Substitutions in a minibinder against a DUF3783 domain-containing protein

The target is a DUF3783 domain-containing protein from Terrisporobacter sp.

Target sequence: MSFEKLNQSSISNINDRSCMIIVNFNKKECSMIKNIGRLVGIKDFIFVDSKSGKTIIKDILNDSISDDNEEVWTNKALIFNNITQLKINGFLDSLKKMKMARPLSAVVTDTTIDWTLNKLVYNLIQERQALKSGQTLNH

Starting binder, the first reference: SEEEEEYLALLDAFFDAVRVIASKSKILSLWARLKKYIPDKEEARKLFEVAVKHSGLYEEFKGYFDDDQ

Backbone model:
């Protein structure tokens, strides 16, 4: 893993809000994620579902969220903005020990911040699929 | 439901107590109330372990894992 790449993404991110976007988790799961997050020093959470799929990540980070997406998908995702890799790893390790489904995960970058939530999640699904098949995704 | 809301309130209180390193008796009192809402003993054990591991309290509470469950 590129430590410099993670640091550069966090520094060069036009949004310096340190938070986690929590996608399609139910009420009990969201409470657990929030509580585990606070233990590792993640204190800011944005809860969304597929109804926000047309909202651009930048707008989600600015609390400007629309519920206008008619496309329904149930994939669970955790999207980290301006959170150190150490905290991300500690959080995900703890989540793995619980009986929660293994979610898609991503960090916000200067590329993905301009994507819709739909596009980001679709891209993560494709990346997971490619890793299972041994294929390299062409960006 | 009222039962779900009580669970969520106790979950928040328990994790807050662990996070701020409250007294052992306070943490265990909240745990005793919380675990009544977690009938699966293995699920309860994993929750307790995750909570105390990250707060630096693992060694202090290690014996409580080994107690008869």
């Amino acid at each position: 893993m590129s430590f410099e790449k993670l640091n550069q993404s966090s520094i060069s991110n036009i949004n310096d809000r340190s938070c986690m976007i929590i996608v399609n988790f139910n009420k009990k799961e969201c409470s657990m994620i929030k509580n585990i997050g606070r233990l590792v020093g993640i204190k800011d959470f944005i809860f969304v579902d597929s109804k926000s799929g047309k909202t651009i990540i930048k707008d989600i980070l600015n609390d400007s969220i629309s519920d206008d997406n008619e496309e329904v998908w149930t994939n669970k995702a955790l999207i980290f903005n301006n959170i150190t890799q150490l905290k991300i790893n500690g959080f995900l390790d703890s989540l793995k020990k619980m009986k929660m489904a293994r979610p898609l995960s991503a960090v916000v970058t200067d590329t993905t911040i301009d994507w819709t939530l739909n596009k980001l999640v679709y891209n993560l699904i494709q990346e997971r699929q490619a890793l299972k098949s041994g294929q390299t995704l062409n960006h | 439901s009222e039962e779900e809301e009580e669970y969520l309130a106790l979950l928040d209180a328990f994790f807050d107590a662990v996070r701020v390193i409250a007294s052992k008796s306070k943490i265990l009192s909240l745990w005793a109330r919380l675990k009544k809402y977690i009938p699966d003993k293995e699920e309860a054990r994993k929750l307790f372990e995750v909570a105390v591991k990250h707060s630096g309290l693992y060694e202090e509470f290690k014996g409580y894992f080994d107690d008869d469950q």

The structures and effects on binding described here are computed estimates, plausible but never measured.

Mutant 1. E5D and L8Y alter the binder's first helix, where Glu5 forms a salt bridge with target Lys27 and Leu8 rests against target Lys27 and Lys28. The mutant comes out behind in the prediction. The shorter Asp5 has no lasting partner, Tyr8 trades Lys28 for target Ser31, and binder Glu4 and Tyr7 also leave Lys28. The bulky ring may fit poorly, though the lost bridge could matter too.

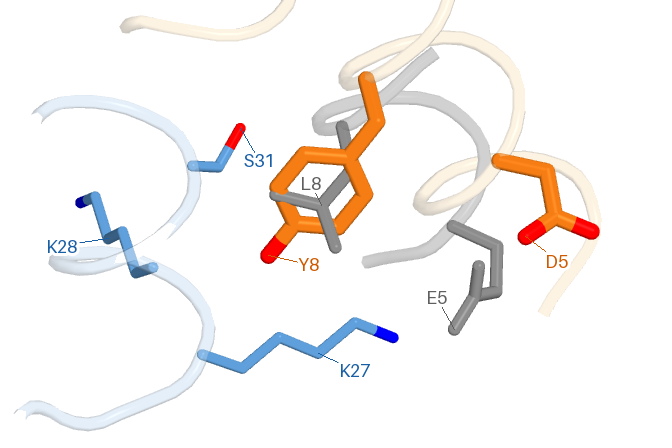
L8Y and E5D beside target Lys27, Lys28 and Ser31, with old side chains gray, new ones orange and target residues blue. The close-ups each come from a single predicted structure, whose polar contacts are dashed; only those that persist from model to model count as bonds in the text.

Mutant 2. L11S replaces a leucine touching target Ser31 and Met32, and R19V an arginine lying against target Arg38 and Leu39. The pair is predicted to be deleterious. Val19 keeps both neighbors and Ser11 hydrogen-bonds to target Asn35, but Ser11 and binder Phe15 are both off Met32. A small polar group probably cannot replace that hydrophobic cover.

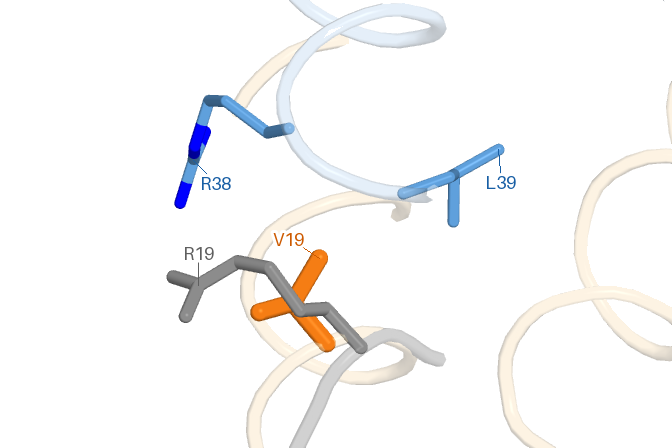
R19V with target Arg38 and Leu39.

Mutant 3. K46D reverses the charge of a third-helix lysine that grazes target Lys97, Met98 and Lys99, while Y64N changes a loop residue with no stable target contact. The predicted effect is about neutral. Binder Asp46 and Glu42 both form salt bridges with Lys99, perhaps worth little because surface charges are already well solvated.

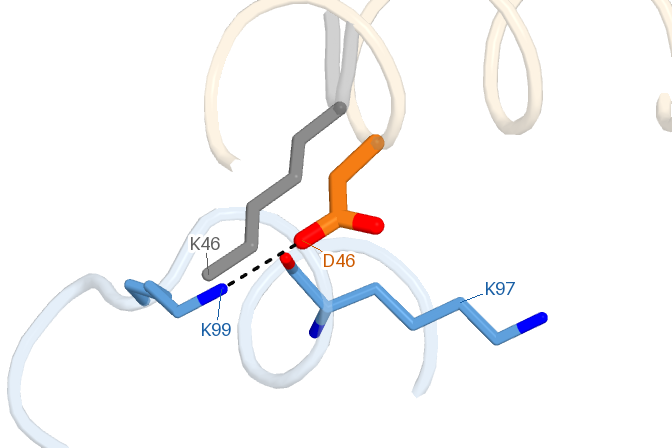
K46D with target Lys97 and Lys99.

Mutant 4. V18A shortens a residue that makes no regular contact with the target, and R19K replaces the arginine against target Arg38 and Leu39. This mutant falls far behind in the prediction. Lys19 retains only Leu39, and binder His54 loses target Val40 and its hydrogen bond to target Ser94. Val18 may support the binder's fold, but the contacts do not readily explain so large a drop.

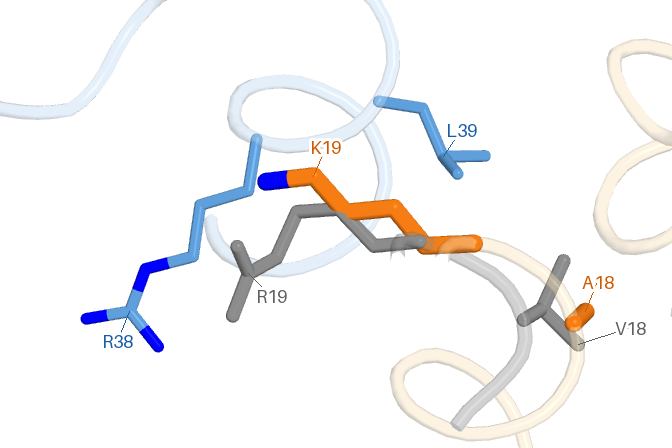
R19K and V18A with target Arg38 and Leu39.

Mutant 5. L10S changes a residue outside the contact surface, and K46N replaces the lysine skimming target Lys97, Met98 and Lys99. Together they are predicted to be beneficial, and both pass into the new reference. Asn46 lies against Lys97 and hydrogen-bonds to its backbone. Binder Glu49 gains a salt bridge with Lys97 and binder Lys53 no longer crowds that positive charge, although binder Asp12 loses its bridge to target Lys34. The backbone bond is a plausible cause, but Ser10, which still has no target partner, may contribute.

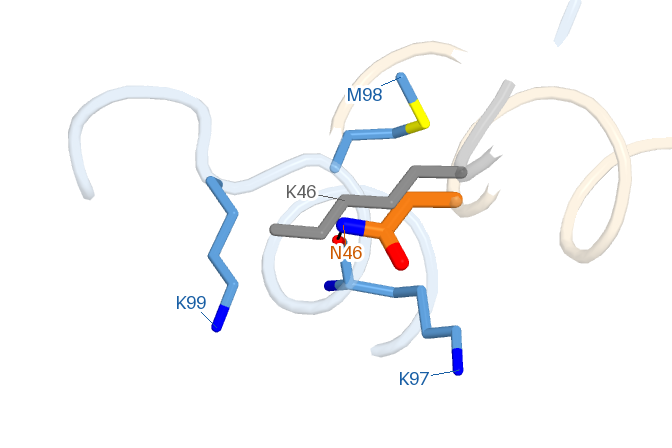
K46N with target Lys97, Met98 and Lys99.

Mutant 6. F15L removes a ring nestled among target Met32, Asn35, Ile36 and Leu39, and E49I removes the salt bridge to target Lys97. The combination is predicted to be strongly deleterious. No reliable bound arrangement emerges, so new contacts cannot be read. Leucine may underfill the hydrophobic patch, and isoleucine cannot pair with a charge.

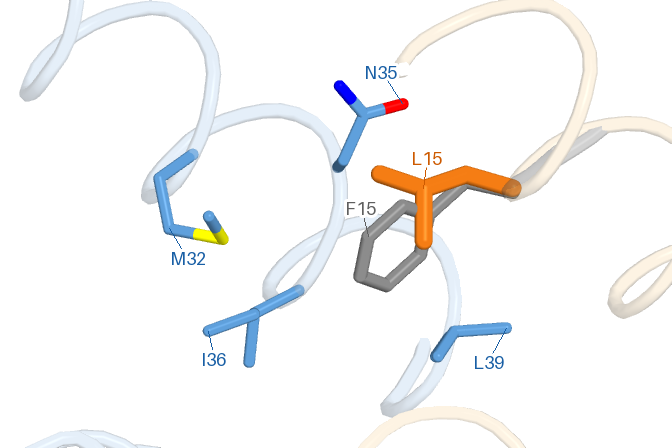
F15L, overlaid on the reference pose, with target Met32, Asn35, Ile36 and Leu39.

Mutant 7. L47E and E49P change the third helix, where Leu47 touches target Met32 and Met98 and Glu49 pairs with target Lys97. The mutant comes out far behind in the prediction, with its placement on the target uncertain. Either substitution could suffice: a charge between methionines is costly to bury, and proline tends to break helices.

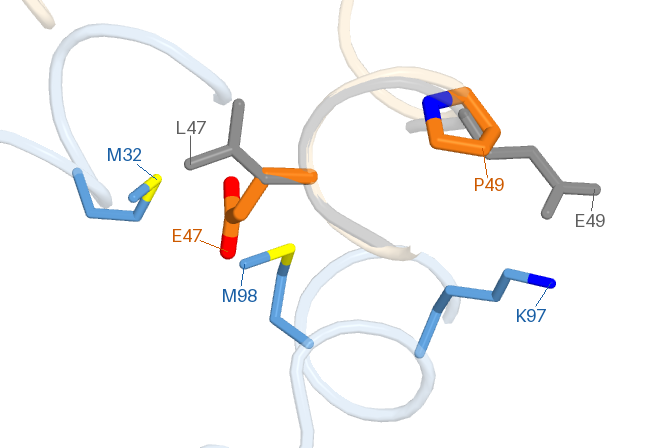
L47E and E49P, overlaid on the reference pose, with target Met32, Lys97 and Met98.

Mutant 8. L11M replaces the leucine on target Ser31 and Met32, and D12E lengthens the aspartate hydrogen-bonded to target Asn35. The prediction puts this mutant behind. Glu12 exchanges that bond for salt bridges with target Lys34 and Arg38, but Met11 only brushes the surface, and binder Phe15 and Leu47 lose Met32. As in mutant 2, replacing Leu11 accompanies poorer coverage of Met32, which the added bridges apparently cannot offset.

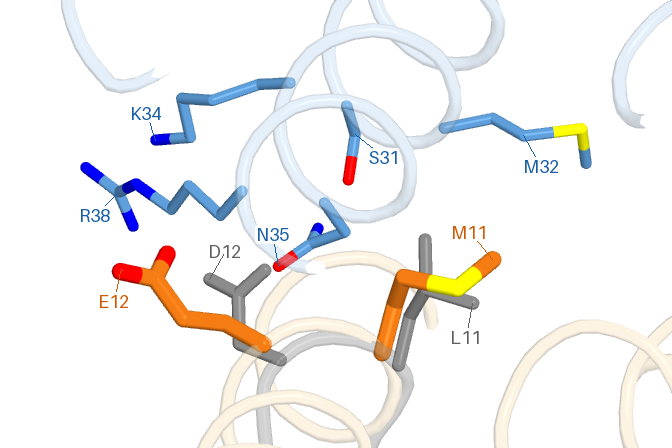
D12E and L11M with target Ser31, Met32, Lys34, Asn35 and Arg38.

Mutant 9. F15L takes the ring away from target Met32, Asn35, Ile36 and Leu39, this time with E43H, at a glutamate just reaching target Met98. A strongly deleterious effect is predicted, and the binder finds no dependable position. Since Glu43 makes so little contact, suspicion falls on the loss of Phe15.

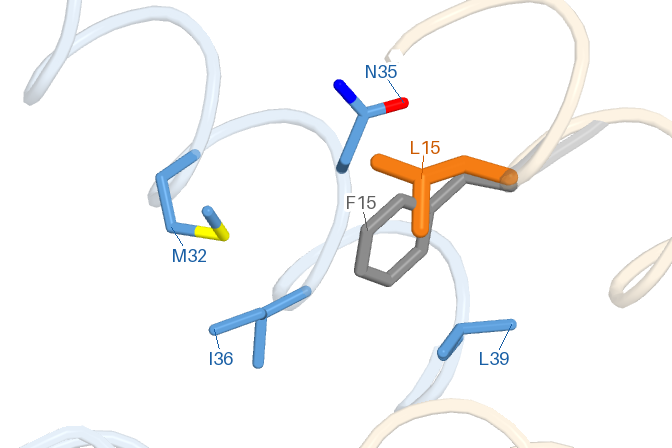
F15L, superimposed on the reference pose, with target Met32, Asn35, Ile36 and Leu39.

Mutant 10. E42D shortens a glutamate in faint contact with target Lys99, and F15L changes the phenylalanine on the patch around target Met32 and Leu39. The mutant lands far behind in the prediction, again without a trustworthy complex. F15L is never tested alone, but the same result with three different partners strongly suggests that this patch needs the larger, aromatic side chain.

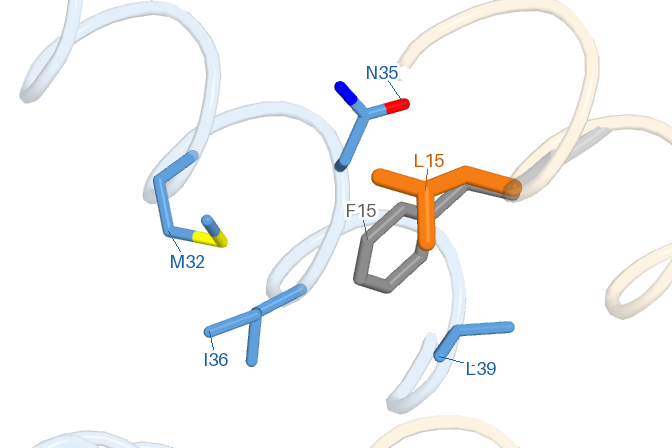
F15L, placed on the reference pose, with target Met32, Asn35, Ile36 and Leu39.

Mutant 11. E4A trims a glutamate resting on target Lys28. H54F replaces a histidine that touches target Leu39, Val40 and Gly90 and hydrogen-bonds to target Ser94. The pair is predicted to be highly deleterious. The binder shifts, its first helix leaving Lys28 and target Lys27 and gaining contacts with target Arg38. Phe54 keeps Leu39 and Val40 but cannot bond to Ser94, and Ala4 has no steady partner, so anchors at both ends may be weakened.

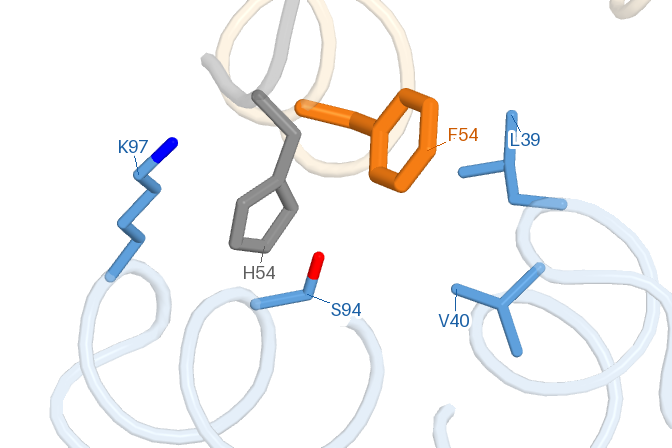
H54F, with the old binder laid onto the new pose, beside target Leu39, Val40, Ser94 and Lys97.

Mutant 12. E4A and Y7W change two binder residues that lie against target Lys28. In the prediction this mutant trails by a wide margin. Trp7 touches Lys28 and reaches target Met32, but Ala4 and binder Leu8 are off Lys28. The lysine's long aliphatic stem may be better covered by the original side chains, though neither substitution is isolated.

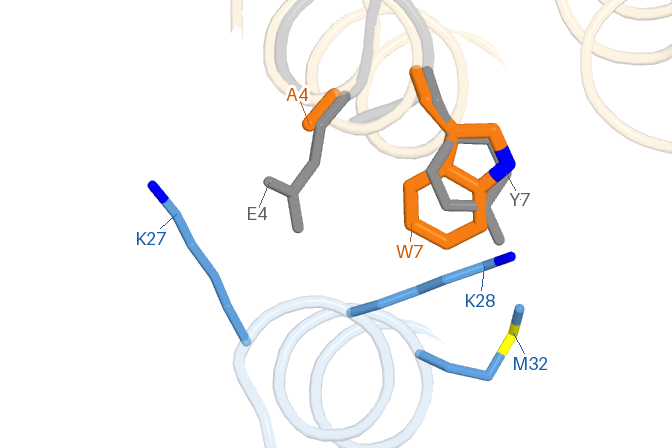
Y7W and E4A with target Lys27, Lys28 and Met32.

Mutant 13. D12N removes the charge from the residue bonded to target Asn35, and N46K restores lysine in place of the asparagine bonded to the backbone of target Lys97. The change is predicted to be deleterious. Asn12 keeps its bond, whereas Lys46 makes only glancing contact, binder Glu49 loses Lys97, and binder Lys53 approaches that like charge again. This largely reverses mutant 5 with Ser10 still present, supporting a role for Asn46.

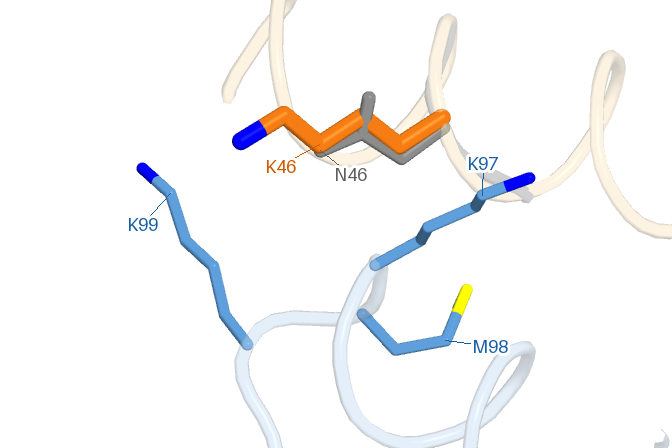
N46K with target Lys97, Met98 and Lys99.

Mutant 14. Y7W enlarges the ring on target Lys28, and N46V replaces the asparagine that holds the backbone of target Lys97. The mutant comes out far behind in the prediction, with no credible docking. Valine's side chain cannot hydrogen-bond and suits helices poorly, but Trp7, shared with mutant 12, may be equally responsible.

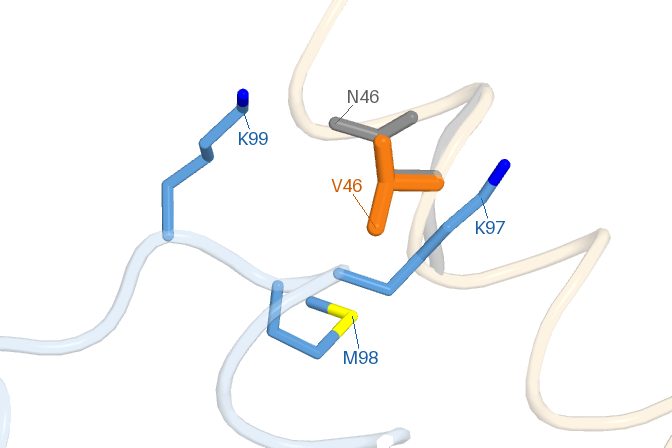
N46V, overlaid on the reference pose, with target Lys97, Met98 and Lys99.

Mutant 15. E43L replaces the glutamate at the edge of target Met98, and H54N the histidine that meets target Leu39, Val40, Gly90 and Ser94. This mutant comes out ahead in the prediction, and both substitutions join the reference. Leu43 settles against Met98 and target Lys99, while Asn54 keeps Leu39, Val40 and the Ser94 hydrogen bond. Binder Asp40 regains a salt bridge with Lys99, although binder Glu49 lets go of target Lys97. Added hydrophobic contact and a compact polar group at position 54 may both help.

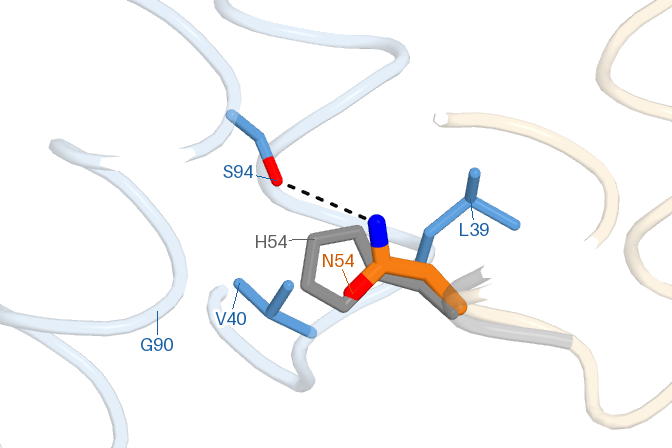
H54N with target Leu39, Val40, Gly90 and Ser94.

Mutant 16. E6G changes a first-helix residue with no persistent target contact, and K53R a lysine close to the like charge of target Lys97. The two are predicted to be strongly deleterious, and the binder's position becomes unreliable. Glycine may destabilize the helix, and arginine leaves the repulsion unrelieved, but there are no contacts to distinguish these explanations.

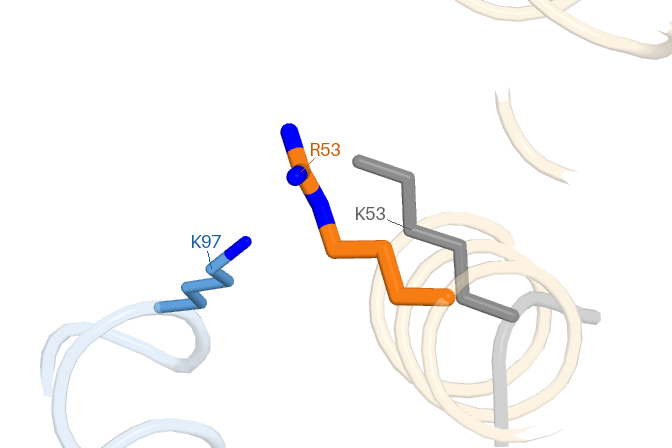
K53R with target Lys97.

The best design is mutant 15, carrying L10S, E43L, K46N and H54N. It comes out far ahead of the starting binder in the prediction, with a confidently modelled interface.

Final sequence: SEEEEEYLASLDAFFDAVRVIASKSKILSLWARLKKYIPDKELARNLFEVAVKNSGLYEEFKGYFDDDQ

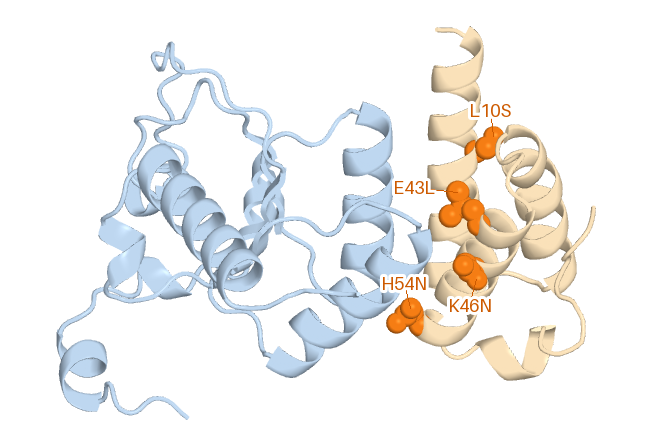
The final complex, with the target pale blue, the binder pale orange and side chains that differ from the start as orange spheres.

Because the substitutions come in pairs, preferences at single positions are inferences. The predictions favor a hydrophobic center: binder Phe15 on target Met32, Ile36 and Leu39, binder Leu11 and Leu47 on Met32, and binder Leu43, Leu47 and Val50 around target Met98. At the edges, they favor keeping binder Glu4, Tyr7 and Leu8 against target Lys28, and binder Arg19 against target Arg38 and Leu39.

They also favor compact polar side chains with specific partners: binder Asp12 for target Ser31 and Asn35, binder Asn46 for the backbone of target Lys97, and binder Asn54 for target Ser94. Binder Asp40 and Glu42 complement target Lys99, though extra salt bridges do not guarantee a predicted gain. The changes to avoid are shrinking Phe15, putting polar or charged groups against Met32, enlarging the side chains at binder positions 7 and 8, giving up hydrogen bonds at positions 46 and 54, and placing proline or glycine within the helices.